Changing an antibody Fv against a PqqD family chaperone

The target is a lasso peptide biosynthesis PqqD family chaperone from Paenibacillus: MIAALTLDSCVRQGEEHLASDIEGEKVLLHTGTYAYYNLGDIGGDIWSRLEGAATVRQVVDALMIDYAVERPECERRVLDFLEQLREQGLIRVEA

The starting Fv, with heavy and light chains each numbered sequentially, is: VH: EVQLQQSGAELVRPGALVKLSCKASGFTSDSNIMHWVKQRPEQGLELIGWIDPEMGFTIYDPKFQDKASITADTSSNTAYLQLSSLTSEDTAVYYCARNFDKIIGYWGQGTTLTVSS VL: DIKMTQSPSSMSASLGESVTITCKASRDVGDRLSWYQQKPWKSPKTLIYYADNLFDGVPSRFSGSGSGQDYSLTISSLESDDTATYYCLQDKQFPYTFGSGTKLELK

The two are predicted to dock like this:
Amino acid sequence: MIAALTLDSCVRQGEEHLASDIEGEKVLLHTGTYAYYNLGDIGGDIWSRLEGAATVRQVVDALMIDYAVERPECERRVLDFLEQLREQGLIRVEA
Amino acid sequence: EVQLQQSGAELVRPGALVKLSCKASGFTSDSNIMHWVKQRPEQGLELIGWIDPEMGFTIYDPKFQDKASITADTSSNTAYLQLSSLTSEDTAVYYCARNFDKIIGYWGQGTTLTVSS
Amino acid sequence: DIKMTQSPSSMSASLGESVTITCKASRDVGDRLSWYQQKPWKSPKTLIYYADNLFDGVPSRFSGSGSGQDYSLTISSLESDDTATYYCLQDKQFPYTFGSGTKLELK
């Protein structure tokens, strides 16, 4: 039903969360389901970049500056992570 | 051949802490998501949470967020479930379960935890 | 949480018969419904995923159907090895929730 995210998909944080930093890790609570999330280091970095809308490509470009990873692998990891966040209702796709 | 091998049975005292392990082998390229599931006769099967080991991304059912900590070590393909402040309510069989595609597809053999004074 | 109501809770059937186990979700779960078989003292084994897809290695006499809130597992040509408890699981919305199980005994 819902189309898969692509590098051109534009995404941003949804509104149904509370976020905090606990011992350097980004932690989220989904306010509708009360599910508790620890995003990890890279996941937290990605999340912070979605405070405003960004394309998946923009997120990948930014991570390639800070992390030693091959671009195809970075693209796969970012897409997979963002799909999970969307499944959990934590981000939304902008028109 | 895919396999999830869990650590052995545990007998522990109330108030203690225990760390259970689940080692994955034989998996090819599909989702790395590892779930932990608690089974008690009267309570059935309950999902505790899951981890994406590549990202360290974890999710917990609210019922377990103060009880459980899920971690992973990608170099050894091992996921862990740590349970703290143990009580008799934590006596159960604990399963790890790994995704096939986006669903729970593969199950470990289970680890029996007994909390007894 | 999405509640999964499974029925019947237990049943007996004869070799060679067909049985159907049902699972009703409190909300629409789409195709995010799986079926598991658990034999006594064993871990669960995946039978069906995405409502009607047969998991690798599972005999074709197992089949799943349903959509929305109503799902069924059908086991045809029952064998003694089918004695087990069967569970449905929704993974549409976290926390993912299991049905309470259907215990099937062959006579």

Nothing here is measured; every structure and outcome is a computed prediction.

Problem: What is the expected binding outcome of T to I at heavy position 58, with Q to L at light position 93 and F to Y at light position 94?

Solution: Probably diminished binding, so the starting Fv remains the working design. Originally, heavy T58 in CDR-H2 forms a backbone hydrogen bond with target N38, while in CDR-L3, light Q93 grazes target T33 and light F94 rests on target A35. The variant has no reliable pose, and no single change can be blamed.

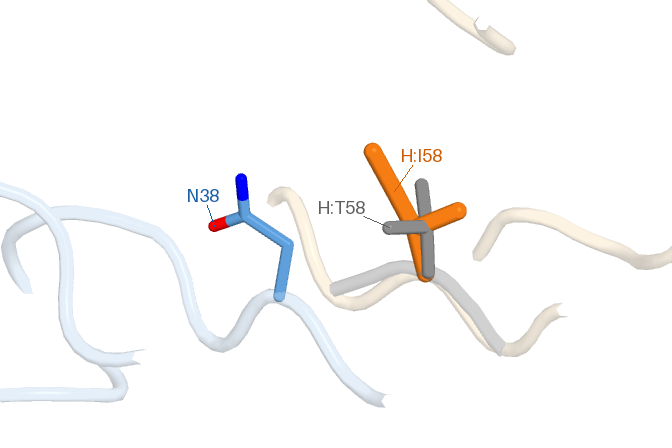
T to I at heavy position 58 beside target N38, with old side chains gray, new ones orange and target residues blue. Each close-up shows one of several predicted models, with close polar atoms joined by dashes; the text counts only contacts that most of the models share.

Problem: Is binding lost with E to F at heavy position 54, F to W at heavy position 57 and R to Y at light position 32?

Solution: Yes, predicted binding declines. In CDR-H2, heavy E54 normally forms a salt bridge with target R76, and heavy F57 lies against target Y37, L39 and F81. Light R32, in CDR-L1, has no stable contact. Removing the charge or enlarging the ring could be responsible, but the new pose is too uncertain to tell.

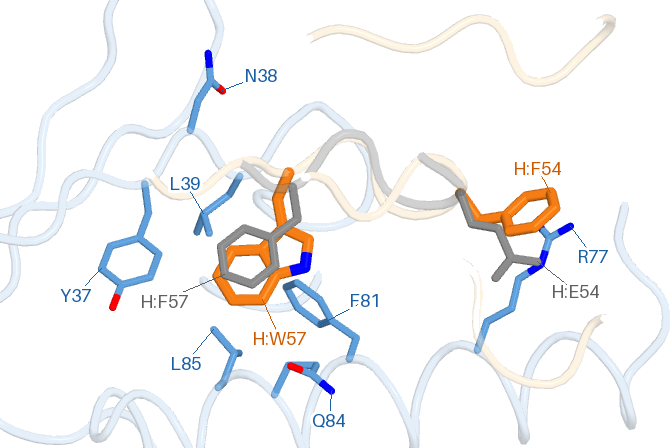
E to F at heavy position 54 and F to W at 57, near target Y37, R77 and F81.

Problem: Can the variant with only R to S at light position 32 out-bind the working design?

Solution: No, it is predicted to roughly tie, and is set aside. Neither side chain holds a lasting contact with the target, so the positive charge seems dispensable.

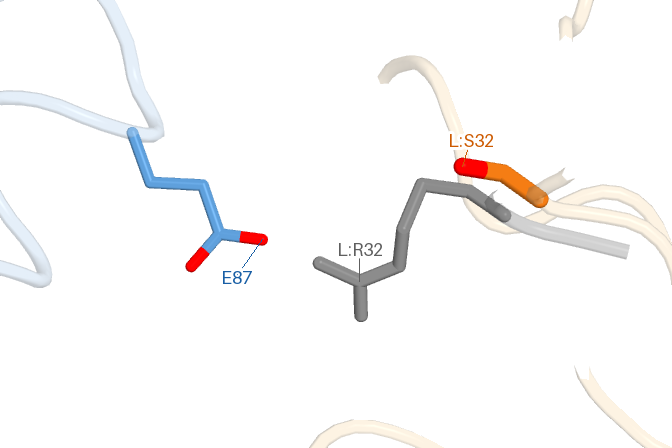
R to S at light position 32, with target E87.

Problem: If the binder carries F to G at heavy position 57, does binding get stronger?

Solution: No, predicted binding weakens sharply. Glycine removes the ring that covers target Y37, L39 and F81, and no dependable pose remains. That hydrophobic patch probably anchors the loop.

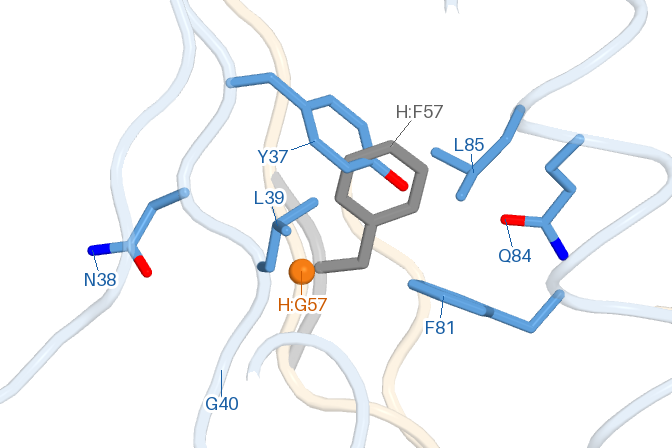
F to G at heavy position 57, near target Y37, L39 and F81.

Problem: What would you expect from S to D at heavy position 29, E to D at heavy position 54 and I to V at heavy position 104?

Solution: Expect roughly unchanged binding; the working design stays. Heavy positions 29 (CDR-H1) and 104 (CDR-H3) make no steady contact before or after. The shorter heavy D54 leans on target R77, giving up both the salt bridge to target R76 and the closeness to negatively charged target E73. These effects may cancel.

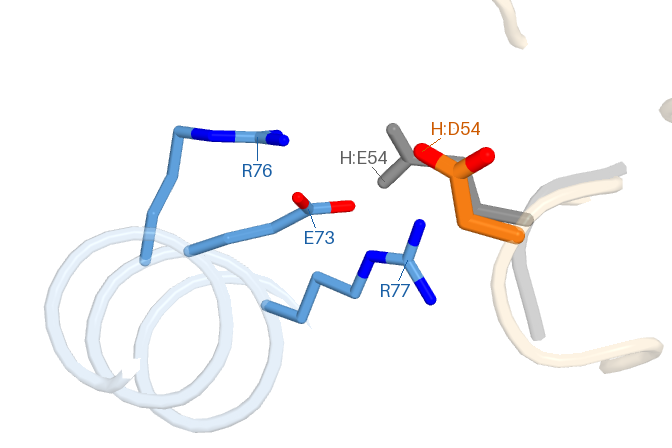
E to D at heavy position 54, with target E73, R76 and R77.

Problem: What is the expected binding outcome of I to V at heavy position 59?

Solution: Probably much improved binding, and this becomes the working design. In CDR-H2, heavy I59 touches target Y37 and Q88, whereas valine touches only Y37. Losing one carbon may relieve crowding between the target's strand and helix while preserving the hydrophobic contact.

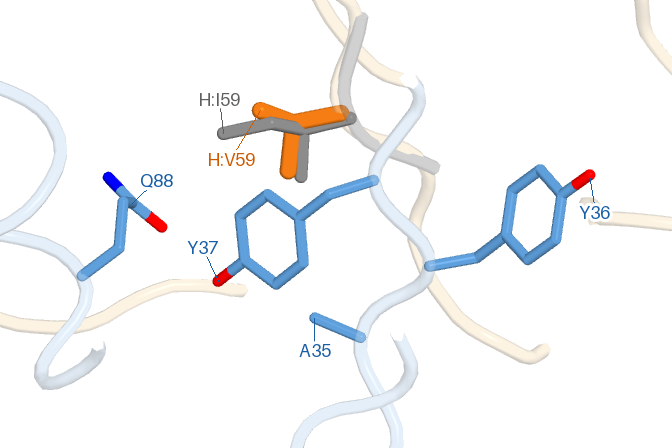
I to V at heavy position 59, near target Y37 and Q88.

Problem: Is binding lost with W to T at heavy position 50, R to K at light position 32 and F to T at light position 94?

Solution: Yes, predicted binding falls steeply. Before, heavy W50 in CDR-H2 lies on target Q84 and Q88, light F94 on target A35, and light R32 brushes target E87. Afterwards the Fv sits differently: both threonines touch target I65, light T94 hydrogen-bonds to target R49 and D66, and light K32 has no steady partner. The two aromatics may help hold the original pose.

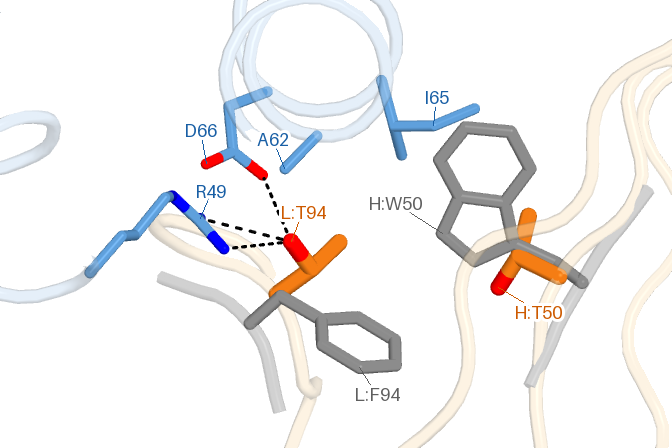
W to T at heavy position 50 and F to T at light position 94, near target R49, I65 and D66, with the earlier binder superimposed.

Problem: Can the variant with D to N at heavy position 52 out-bind the working design?

Solution: Yes, by a wide predicted margin, and the change is kept. Heavy D52, in CDR-H2, has no stable contact. Asparagine rests against target Q84 and hydrogen-bonds to it, and heavy I33 now reaches Q84 too. A neutral amide can both donate and accept hydrogen bonds, and probably suits this acid-rich helix better than a negative charge.

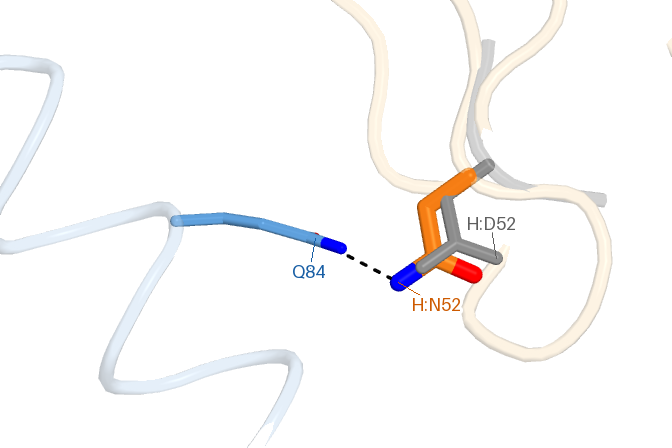
D to N at heavy position 52, beside target Q84.

Problem: If the binder carries F to Y at heavy position 57, does binding get stronger?

Solution: No, it is predicted to be far weaker, with no trustworthy pose. Heavy F57 now nestles among target Y37, L39, F81, Q84 and L85. This snug, mostly nonpolar site may lack room or a partner for the added hydroxyl.

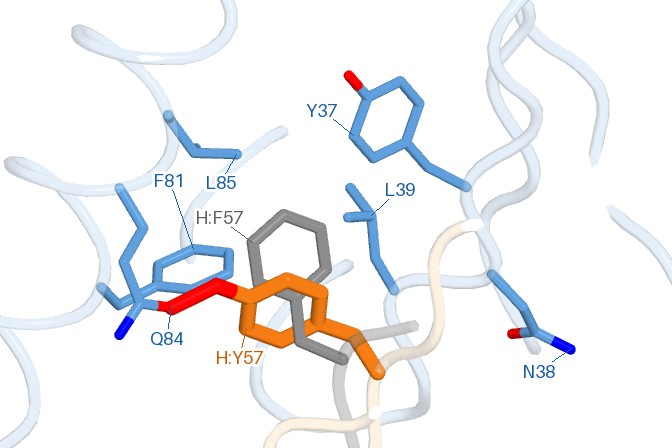
F to Y at heavy position 57, among target Y37, L39, F81, Q84 and L85.

Problem: What would you expect from V to K at heavy position 59?

Solution: Expect much weaker binding. Valine's contact with target Y37 gives way to an unresolved pose. A long, charged side chain probably fits poorly where even isoleucine seems too large.

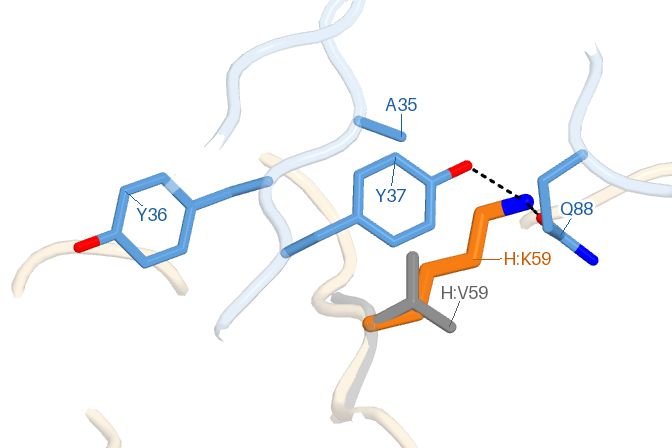
V to K at heavy position 59, near target Y37 and Q88.

Problem: What is the expected binding outcome of T to Q at heavy position 58?

Solution: Probably unchanged binding, so threonine stays. Glutamine preserves the backbone hydrogen bond to target N38 and adds packing against it, and heavy W50 gains contact with target Q84. However, light Q93 leaves target T33 and light Y96 loses its hydrogen bond to target Q88, perhaps offsetting the gains.

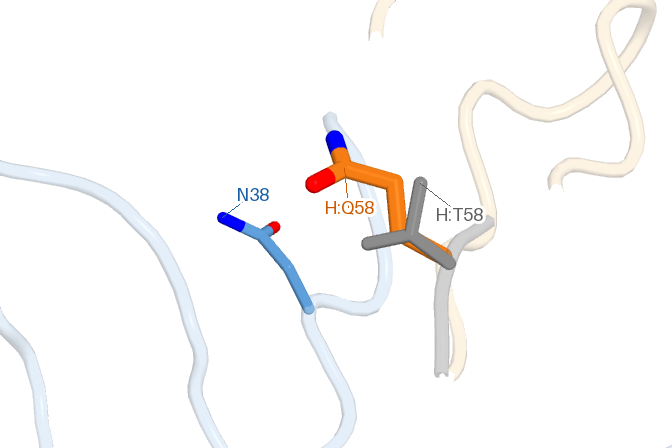
T to Q at heavy position 58, beside target N38.

Problem: Is binding lost with G to L at heavy position 56, T to Q at heavy position 58 and F to Q at light position 94?

Solution: No, predicted binding improves, and all three changes enter the working design. Light Q94 keeps the contact with target A35, reaches target T33 and hydrogen-bonds to target Q88, which phenylalanine's ring cannot do. Heavy Q58 again lies against target N38, and heavy W50 against target Q84. Heavy position 56, in CDR-H2, only skims target N38, L39 and G40 with either residue. The new hydrogen bond is a plausible contributor, but its effect is not isolated.

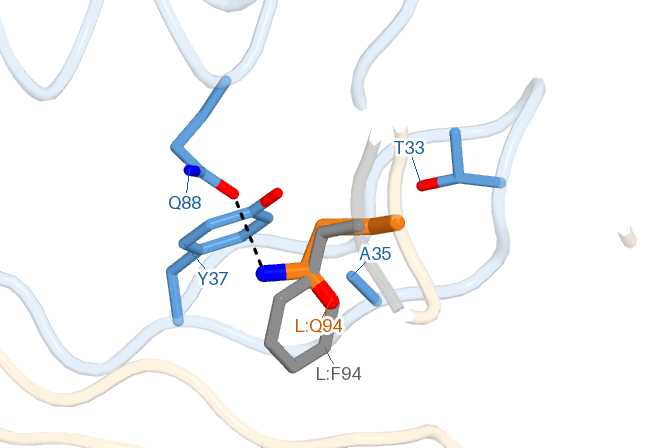
F to Q at light position 94, with target T33, A35, Y37 and Q88.

Problem: Can the variant with S to G at heavy position 29, N to P at heavy position 52 and V to A at heavy position 59 out-bind the working design?

Solution: No, it is predicted to fall far short, without a credible pose. Heavy S29 has no regular contact to lose, but proline cannot replace heavy N52's hydrogen bond to target Q84, and alanine offers target Y37 less surface than valine. Either loss could matter.

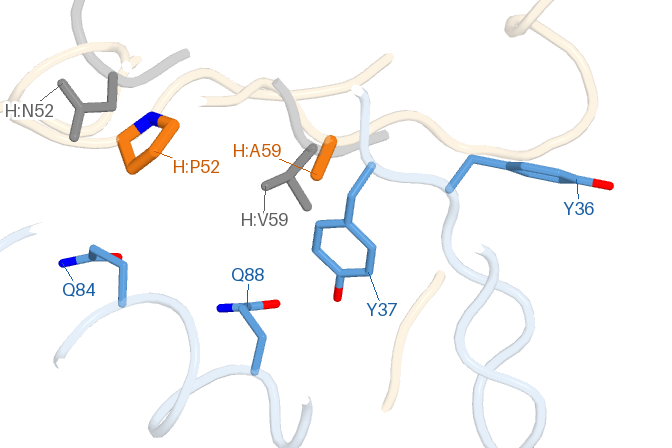
N to P at heavy position 52 and V to A at 59, near target Y37 and Q84.

Problem: If the binder carries E to D at heavy position 54, L to G at heavy position 56 and Q to F at light position 94, does binding get stronger?

Solution: No, predicted binding weakens. Heavy D54 retains contact with target R76 and R77 while avoiding target E73 and D80, heavy M55 gains target I46 and R77, and heavy position 56 stays peripheral. Light F94 keeps target A35 but loses T33 and the hydrogen bond to Q88. The decline suggests that light Q94, heavy L56 or both are useful.

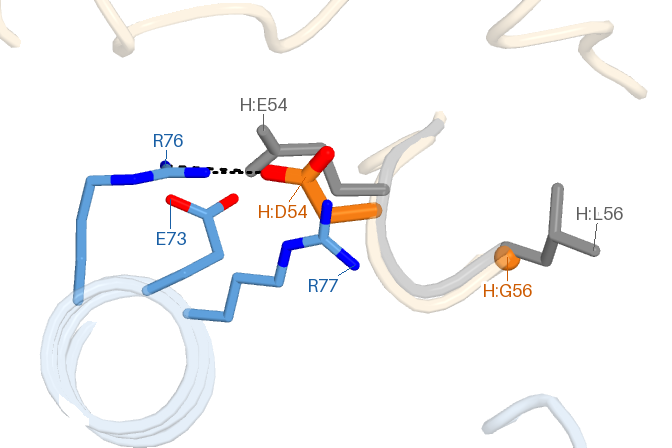
E to D at heavy position 54 and L to G at 56, with target E73, R76 and R77.

Problem: What would you expect from Y to H at light position 96?

Solution: Expect far weaker binding. Light Y96, in CDR-L3, hydrogen-bonds to target Q88. The shorter histidine may be unable to span that gap, though the model settles on no firm pose.

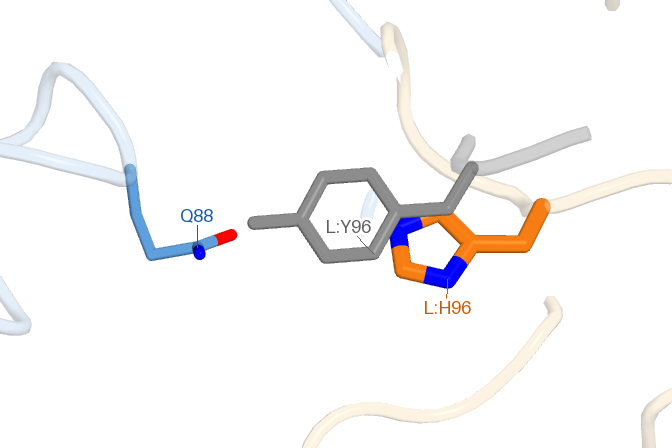
Y to H at light position 96, with target Q88.

Problem: What is the expected binding outcome of F to W at heavy position 57 alone?

Solution: Probably diminished binding. Tryptophan keeps phenylalanine's partners and hydrogen-bonds to target Q84, and heavy E54 gains a salt bridge to target R77. Yet heavy W50 and N52 no longer pack against Q84, suggesting that the larger ring displaces its neighbors.

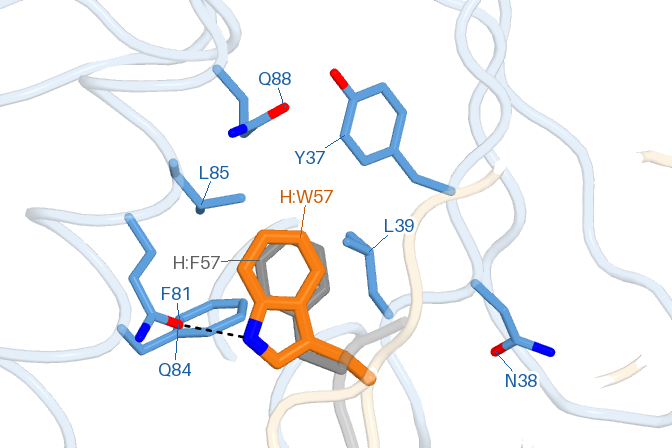
F to W at heavy position 57, among target Y37, L39, F81, Q84 and L85.

Problem: Is binding lost with L to I at heavy position 56?

Solution: Yes, predicted binding drops greatly. Both residues merely graze target N38, L39 and G40, so direct contacts do not explain it. Heavy I33 and W50 lose target Q84, and light Q94 loses target T33. Branching next to the backbone may distort a loop that accepts glycine or leucine.

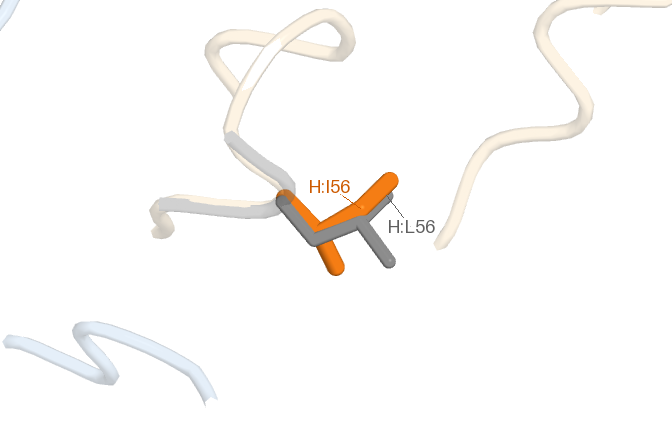
L to I at heavy position 56, with no target residue near enough to draw.

Problem: Can the variant with S to E at heavy position 29, P to F at light position 95 and Y to E at light position 96 out-bind the working design?

Solution: No, its predicted binding is much poorer and its pose uncertain. Heavy S29 has no stable partner, and light P95 only brushes target T33, though it may shape CDR-L3. Losing light Y96's hydrogen bond to target Q88 would fit the histidine result, but the changes cannot be separated.

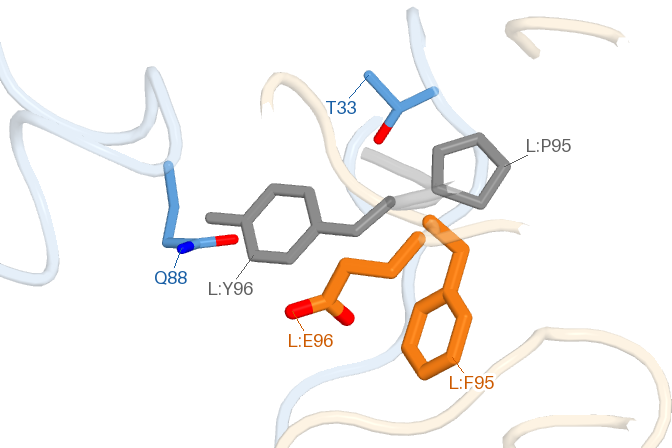
P to F at light position 95 and Y to E at 96, with target T33 and Q88.

The best design carries heavy N52, L56, Q58 and V59 with light Q94, and is predicted, in a confident pose, to bind far better than the start: VH: EVQLQQSGAELVRPGALVKLSCKASGFTSDSNIMHWVKQRPEQGLELIGWINPEMLFQVYDPKFQDKASITADTSSNTAYLQLSSLTSEDTAVYYCARNFDKIIGYWGQGTTLTVSS VL: DIKMTQSPSSMSASLGESVTITCKASRDVGDRLSWYQQKPWKSPKTLIYYADNLFDGVPSRFSGSGSGQDYSLTISSLESDDTATYYCLQDKQQPYTFGSGTKLELK

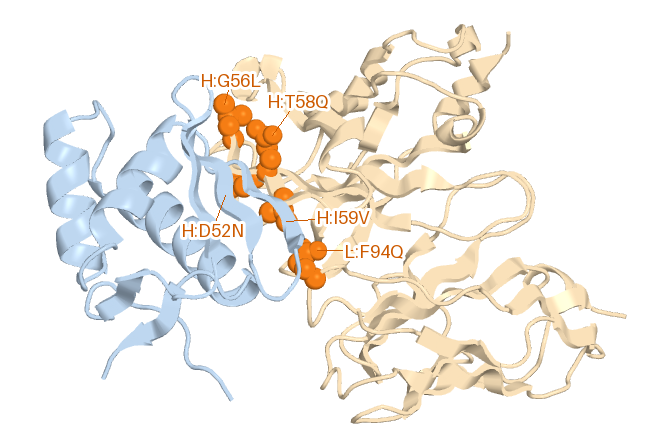
The final complex, with the target pale blue, the binder pale orange and changed side chains as orange spheres.

The predictions favor a closely fitted CDR-H2, with phenylalanine at heavy position 57 in the patch around target Y37, L39, F81 and L85, and a compact valine at heavy position 59 against Y37. Heavy M55 adds hydrophobic contact with target I42 and F81. Heavy Q58 and framework Y60 bond to the target strand at N38 and Y36 through their backbones.

On the target's helix, they favor neutral hydrogen-bonding partners: heavy N52 for target Q84, and light Y96 and possibly Q94 for target Q88. Heavy W50 covers both glutamines, while heavy E54 and K102 pair with target R76 and E87.

The predictions argue against glycine, tyrosine or tryptophan at heavy position 57, longer or charged side chains at 59, aspartate at 52, isoleucine at 56, and giving up light Y96. Throughout, they favor a good fit over simply adding contacts.